The target is a methylated-DNA--[protein]-cysteine S-methyltransferase from Coriobacteriales, or possibly one domain of it. Enzymes of this family repair alkylated DNA.

Target sequence: MYYTECQTPLVGTLTLASDGTSICGCWFDSGRRFGYGADGTFERKDNLAVLEQAKDWLGRYFSGMQPDPRELPLAPRGTEFQKLVRSALLDIPYGTTVTYGDLARVIEVKSGRRQSPRAIGGAVGRNIYAVIVACHRVIGSDGSLTGFSGGIDRKAALLEFERATKSL

The binder is a 64-residue minibinder, starting from: QDAEEEAEELVDAAIRSGDPDALLRVFLALAAMLKSGGSSGFSRSSIRTMARRVRRKLYEIMRR

Predicted structure:
Amino acid sequence: MYYTECQTPLVGTLTLASDGTSICGCWFDSGRRFGYGADGTFERKDNLAVLEQAKDWLGRYFSGMQPDPRELPLAPRGTEFQKLVRSALLDIPYGTTVTYGDLARVIEVKSGRRQSPRAIGGAVGRNIYAVIVACHRVIGSDGSLTGFSGGIDRKAALLEFERATKSL
Amino acid sequence: QDAEEEAEELVDAAIRSGDPDALLRVFLALAAMLKSGGSSGFSRSSIRTMARRVRRKLYEIMRR
């Protein structure tokens, strides 16, 4: 795996990983889920084109430009269930939130099978593309911000940032 | 009018600093002023212009 780091003004350092052609992960530098879904050793390669593309995307995101995550060549990693959850996460609009229950219903429609809320929460929490695939937009039915790999403070910051910049 | 001049000076200082934390703080403050409406004494077009300047600088810094 190749990697680079992206310093952000809001949520600190993100680590981006690539196999050379696709983005294979984006993680907070000290989170419990750091490196989740990646295998092998990491070699720093700041000039790799796909990693530069991802850093540009993050630069646009933290500048409030609302870039489309589908611009990036995200590797289709994970279980079929994780990929289905990722697809649903990609559909949550910038500056909005959904509940875990809302997401479970979306997945039920897509898969034709009922999903347990715990399984949905687990897959959201194991998201390998922090910020880029917006797991931070999924909240508890009571508004709680638990379950985010970057912690409650980063989740709150991302949500407030998106709300504040949505109409710019 | 003095308030707009002071805001422009704060924007200019953040841009000169090149500090992404300062730029983000100013950017979010400008966004909040747009949400509060006209009670601030600022024109909405002036606020948007300042926000675009801050956004452009922040993007330029993060590209590097």

The site on the target comprises Q7–L10 near the N-terminus, a helix and loop spanning D56–M65, and the C-terminal stretch E160–L168. The binder faces it with its second and third helices. All structures here are modeled, so every effect on binding is a prediction, not a measurement. Each variant is made from the best design so far and compared with it.

What does R63K, near the end of the binder's third helix, do?

Prediction: Affinity is essentially unchanged, and R63 stays. Arginine and lysine are both positive and only graze target D56, so little seems to distinguish them here.

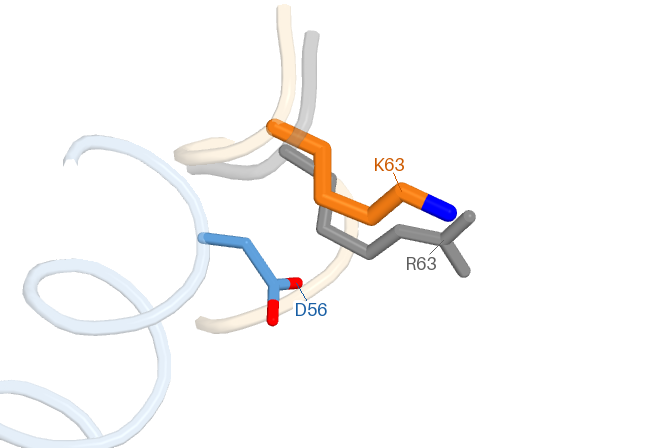
R63K beside target D56, with the old side chain gray, the new one orange and target residues blue. Here and below, any dashes link polar atoms that lie close in one sampled model; only those that persist from model to model count as bonds in the text.

How does the same exchange fare earlier in that helix, as R55K?

Prediction: The variant comes out behind. Arginine lies against target S63 and M65, whereas lysine leaves them and hydrogen-bonds to the backbone of target L168. Binder K35 also loses its contacts. Keeping the charge is apparently not enough.

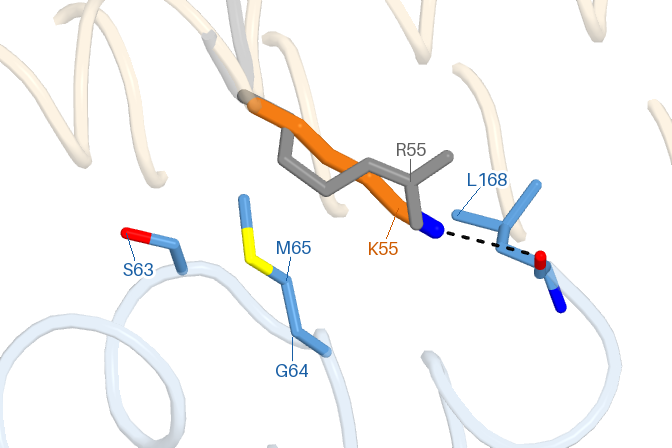
R55K with target S63, G64, M65 and L168.

What follows from A31G, in the second helix?

Prediction: Affinity rises, and G31 is kept. Alanine rests on target L168, while glycine only brushes it and A164. Binder K35 lets go, but F27, L34 and A51 gain contact with target F161, S167 and L168, respectively. Removing the methyl group may let the target's tail settle better, outweighing glycine's usual cost to a helix.

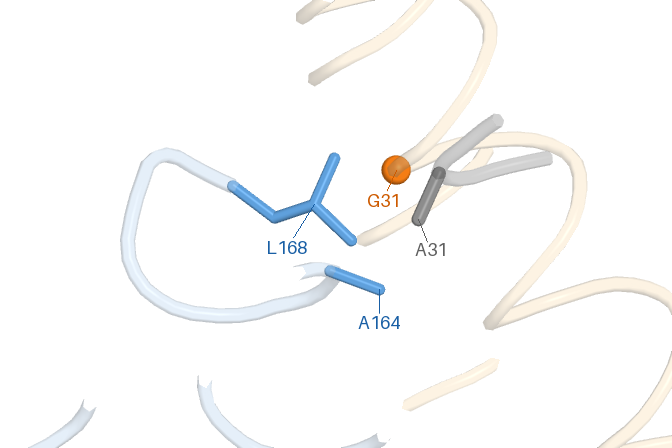
A31G near target A164 and L168.

What about P20Q, at the start of the second helix?

Prediction: A weaker binder is expected. Glutamine makes fuller contact with target P9 than the binder's proline does, so the contacts do not explain the decline.

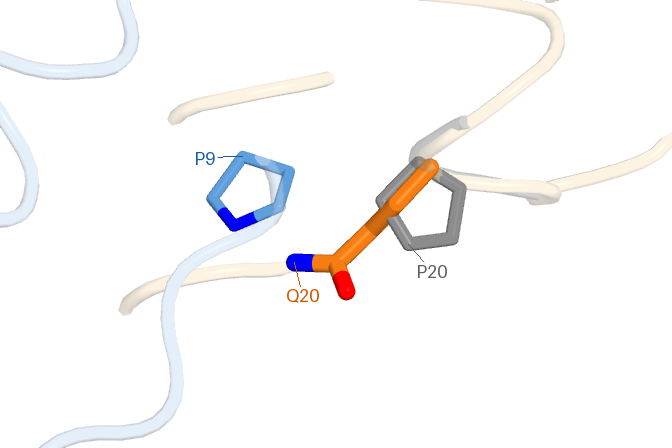
P20Q beside target P9.

How does M62L, in the third helix, compare?

Prediction: It comes out ahead and is carried forward. Methionine touches target P9 and G59, and leucine keeps these while reaching target F62. Its branched, less flexible side chain may fit this nonpolar patch more snugly.

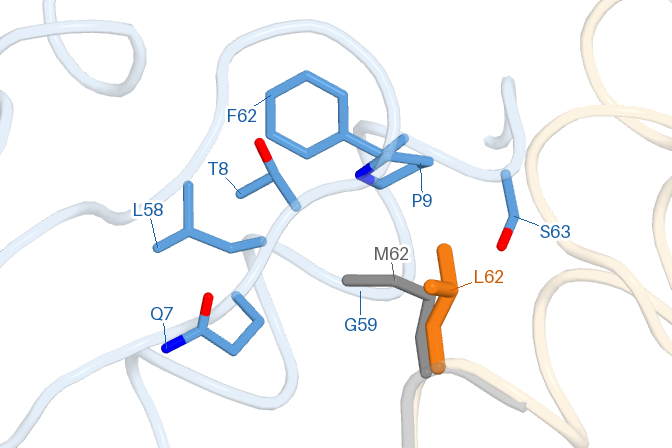
M62L among target residues including P9, G59 and F62.

What happens with R55H?

Prediction: Affinity falls sharply, and the model finds no reliable binding arrangement. A short, rigid ring may be unable to follow arginine's path along target S63 and M65.

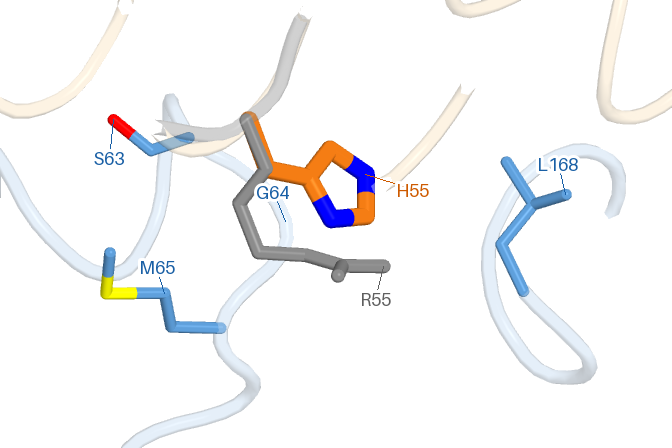
R55H laid onto the earlier design's pose, with target S63, G64, M65 and L168.

What do P20L, L58I and L62M do together?

Prediction: The combination falls behind. Binder L20 sits more fully against target P9, I58 retains leucine's contact with target S63, and M62 adds target T8. The extra contacts bring no benefit, and no single substitution can be blamed, although L62M reverses an earlier gain.

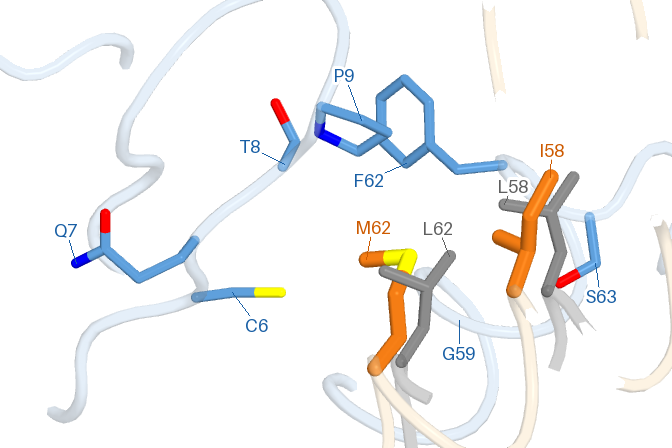
L62M and L58I with target residues including T8, P9, F62 and S63.

What is the effect of L58Y, in the third helix?

Prediction: The variant is expected to be a much weaker binder. Tyrosine extends beyond target S63 to P9 and F62. Binder R55 gains a hydrogen bond to the S63 backbone, but binder Y59 loses its backbone bond to that residue. The bulky ring may disturb its neighbor's fit.

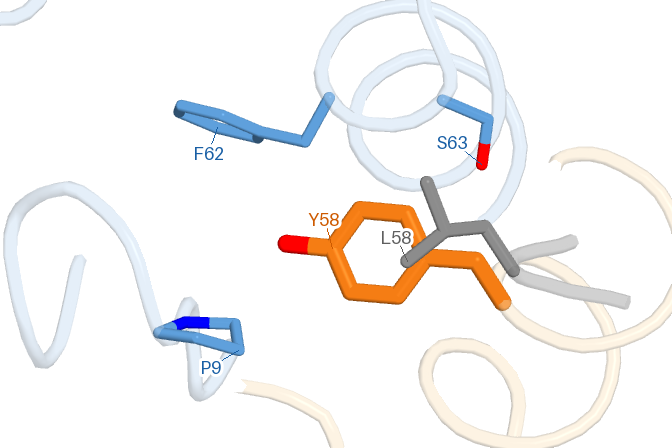
L58Y with target P9, F62 and S63.

And L58Q, at the same position?

Prediction: Affinity drops. Glutamine touches target S63 just as leucine does, so the contacts give no clear reason. A polar amide may be less suited than leucine to lying against the target here.

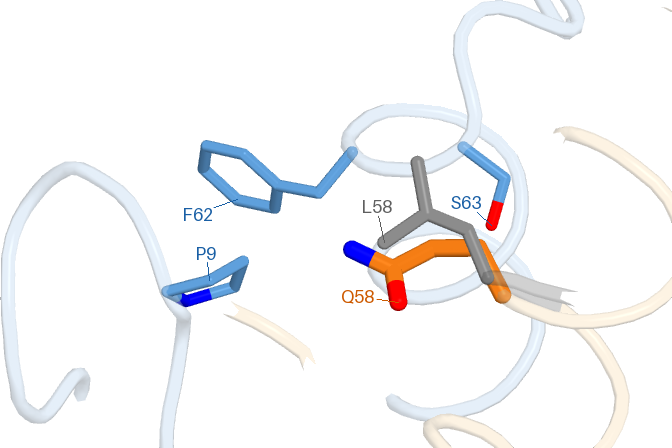
L58Q with target P9, F62 and S63.

What does L28M change in the second helix?

Prediction: This variant is expected to be a stronger binder and becomes the best design so far. Leucine meets only target F161, while methionine spreads across E160, F161 and A164. Its slender, flexible chain probably follows this helical surface better, though binder F27 loses touch with target S63.

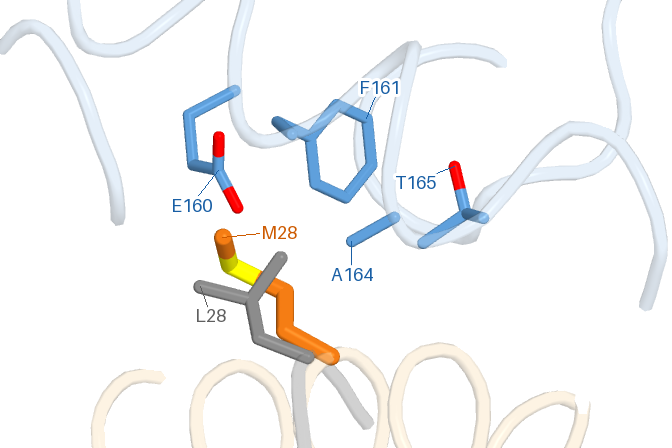
L28M with target E160, F161, A164 and T165.

How does the neighboring substitution F27R fare?

Prediction: It comes out behind. Phenylalanine covers target G64, T165 and L168. Arginine keeps L168 and hydrogen-bonds to the backbones of target S63 and G64, but binder R55 and Y59 lose their bonds to target L168 and S63, respectively. The new polar contacts seem a poor trade for the ring.

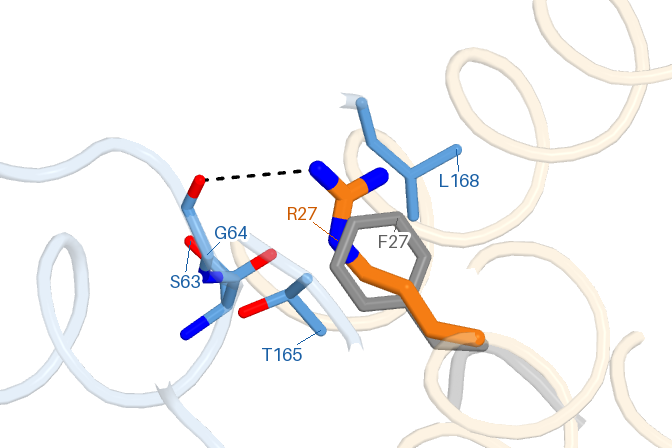
F27R with target S63, G64, T165 and L168.

What does P20L do on its own?

Prediction: The designs come out about level, so P20 remains. Leucine turns a glancing contact with target P9 into a fuller one, but as with glutamine, this brings no gain.

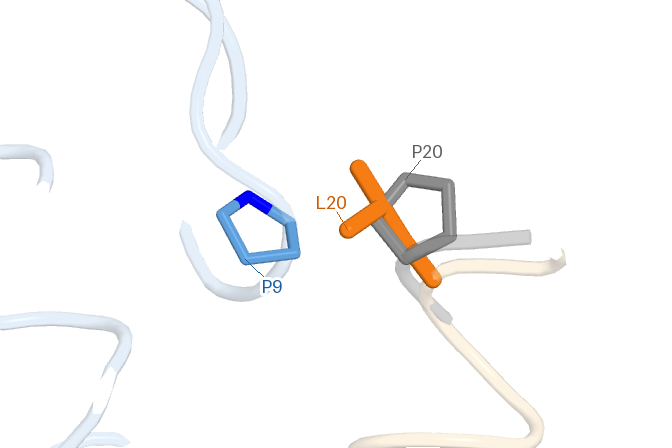
P20L beside target P9.

What about D2Y, in the first helix?

Prediction: Affinity holds about steady, and the substitution is not kept. Neither aspartate nor tyrosine makes lasting contact with the target, which likely explains the indifference.

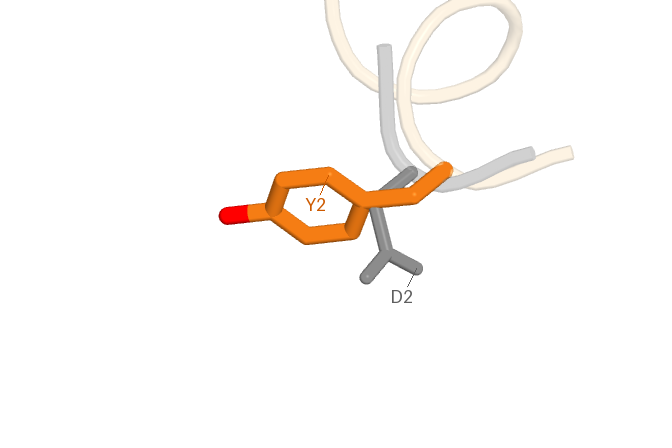
D2Y, with no target residue close enough to be drawn.

How does M28F compare?

Prediction: Affinity falls steeply. Phenylalanine meets target E160, F161 and A164, as methionine does. Elsewhere, binder F27 regains target S63 and binder Y59 loses target G59. The rigid ring may shift the binder, suggesting that shape matters beyond hydrophobicity.

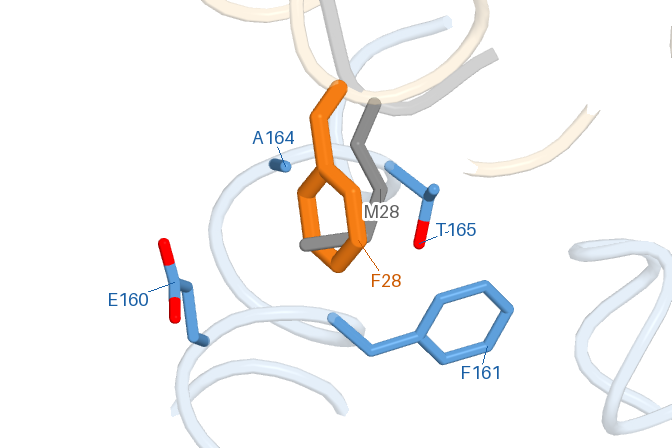
M28F with target E160, F161, A164 and T165.

What results from R55F?

Prediction: The variant lands far behind, without a dependable bound structure. In the best design so far, arginine lies along target S63 and M65 and hydrogen-bonds to the L168 backbone. Phenylalanine's side chain cannot make that bond, and like histidine it may be too rigid here.

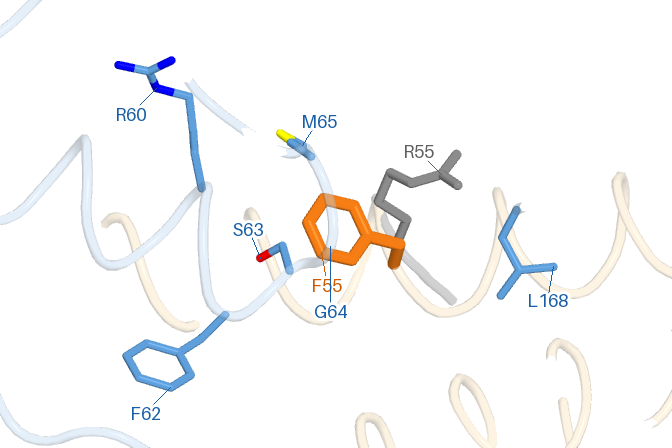
R55F laid onto the earlier design's pose, with target residues including S63, M65 and L168.

What do L24A, R55Q and R56E do in combination?

Prediction: Affinity rises, and all three are kept. In the second helix, A24 retains target P9 and L10 but gives up F161. Perhaps using the freed space, binder D21 reaches P9 and hydrogen-bonds to the L10 backbone, while binder R25 meets L10. Binder Q55 preserves contact with target S63 and M65, bonding to the backbone of S63 instead of L168. Binder position 56 has no stable target contact before or after. The credit cannot be divided among the substitutions.

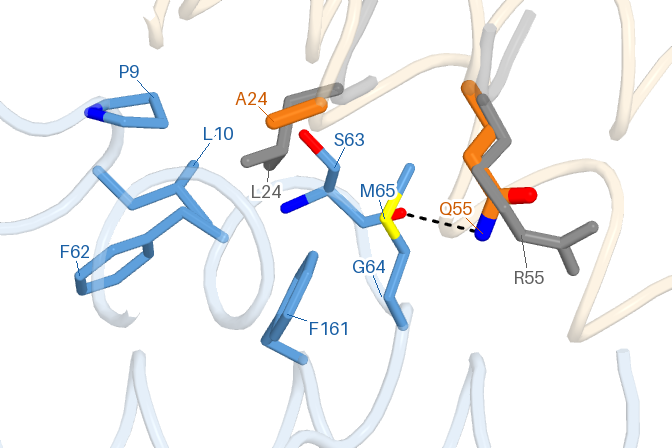
R55Q and L24A with target residues including P9, L10, S63, M65 and F161.

How do F27R, L58I and L62M fare together?

Prediction: A weaker binder is expected. Binder R27 keeps target T165 and L168 and bonds to the S63 backbone, but leaves G64. Binder I58 still touches target S63, and M62 adds target T8. As with F27R alone, binder Y59 loses its backbone bond to S63, which may contribute, though the individual effects are not separated.

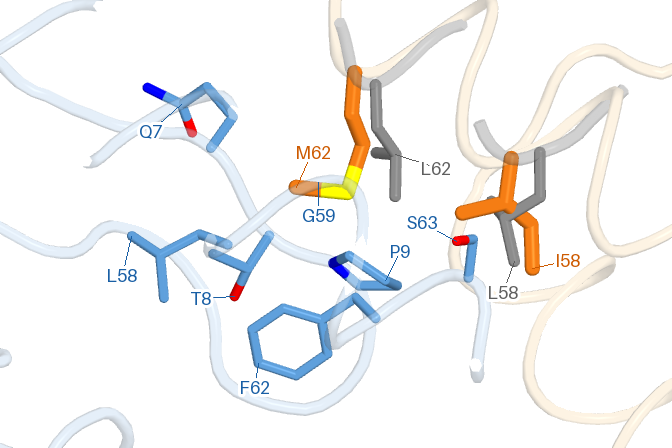
L62M and L58I with target residues including T8, P9, F62 and S63.

The best design overall carries L24A, L28M, A31G, R55Q, R56E and M62L. It comes out far ahead of the start in the prediction, with a confidently modeled interface.

Final sequence: QDAEEEAEELVDAAIRSGDPDALARVFMALGAMLKSGGSSGFSRSSIRTMARRVQEKLYEILRR

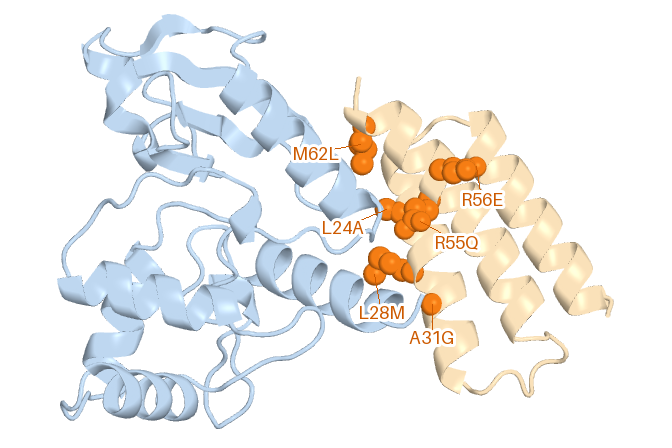
The final complex, with the target pale blue, the binder pale orange and side chains that differ from the start as orange spheres.

For this target, the predictions favor closely fitted nonpolar side chains bordered by hydrogen bonds. On the binder's second helix, that means phenylalanine at 27 against target G64, T165 and L168, flexible methionine at 28 across target E160, F161 and A164, and glycine at 31. Alanine at 24, tested only in combination, accompanies binder D21 and R25 at target P9 and L10.

On the third helix, they favor leucine at 58 against target S63, leucine at 62 against target P9, G59 and F62, and a flexible polar residue at 55 that stays along target S63 and M65: arginine or, in the final combination, glutamine. Binder Y59, hydrogen-bonded to target D56 and S63, and binder L34 and R48, at the target's tail, also carry the interface but are never varied.

Above all, the predictions argue against rings at binder positions 28, 55 and 58. They also disfavor arginine at 27, lysine at 55 and glutamine at 20 or 58.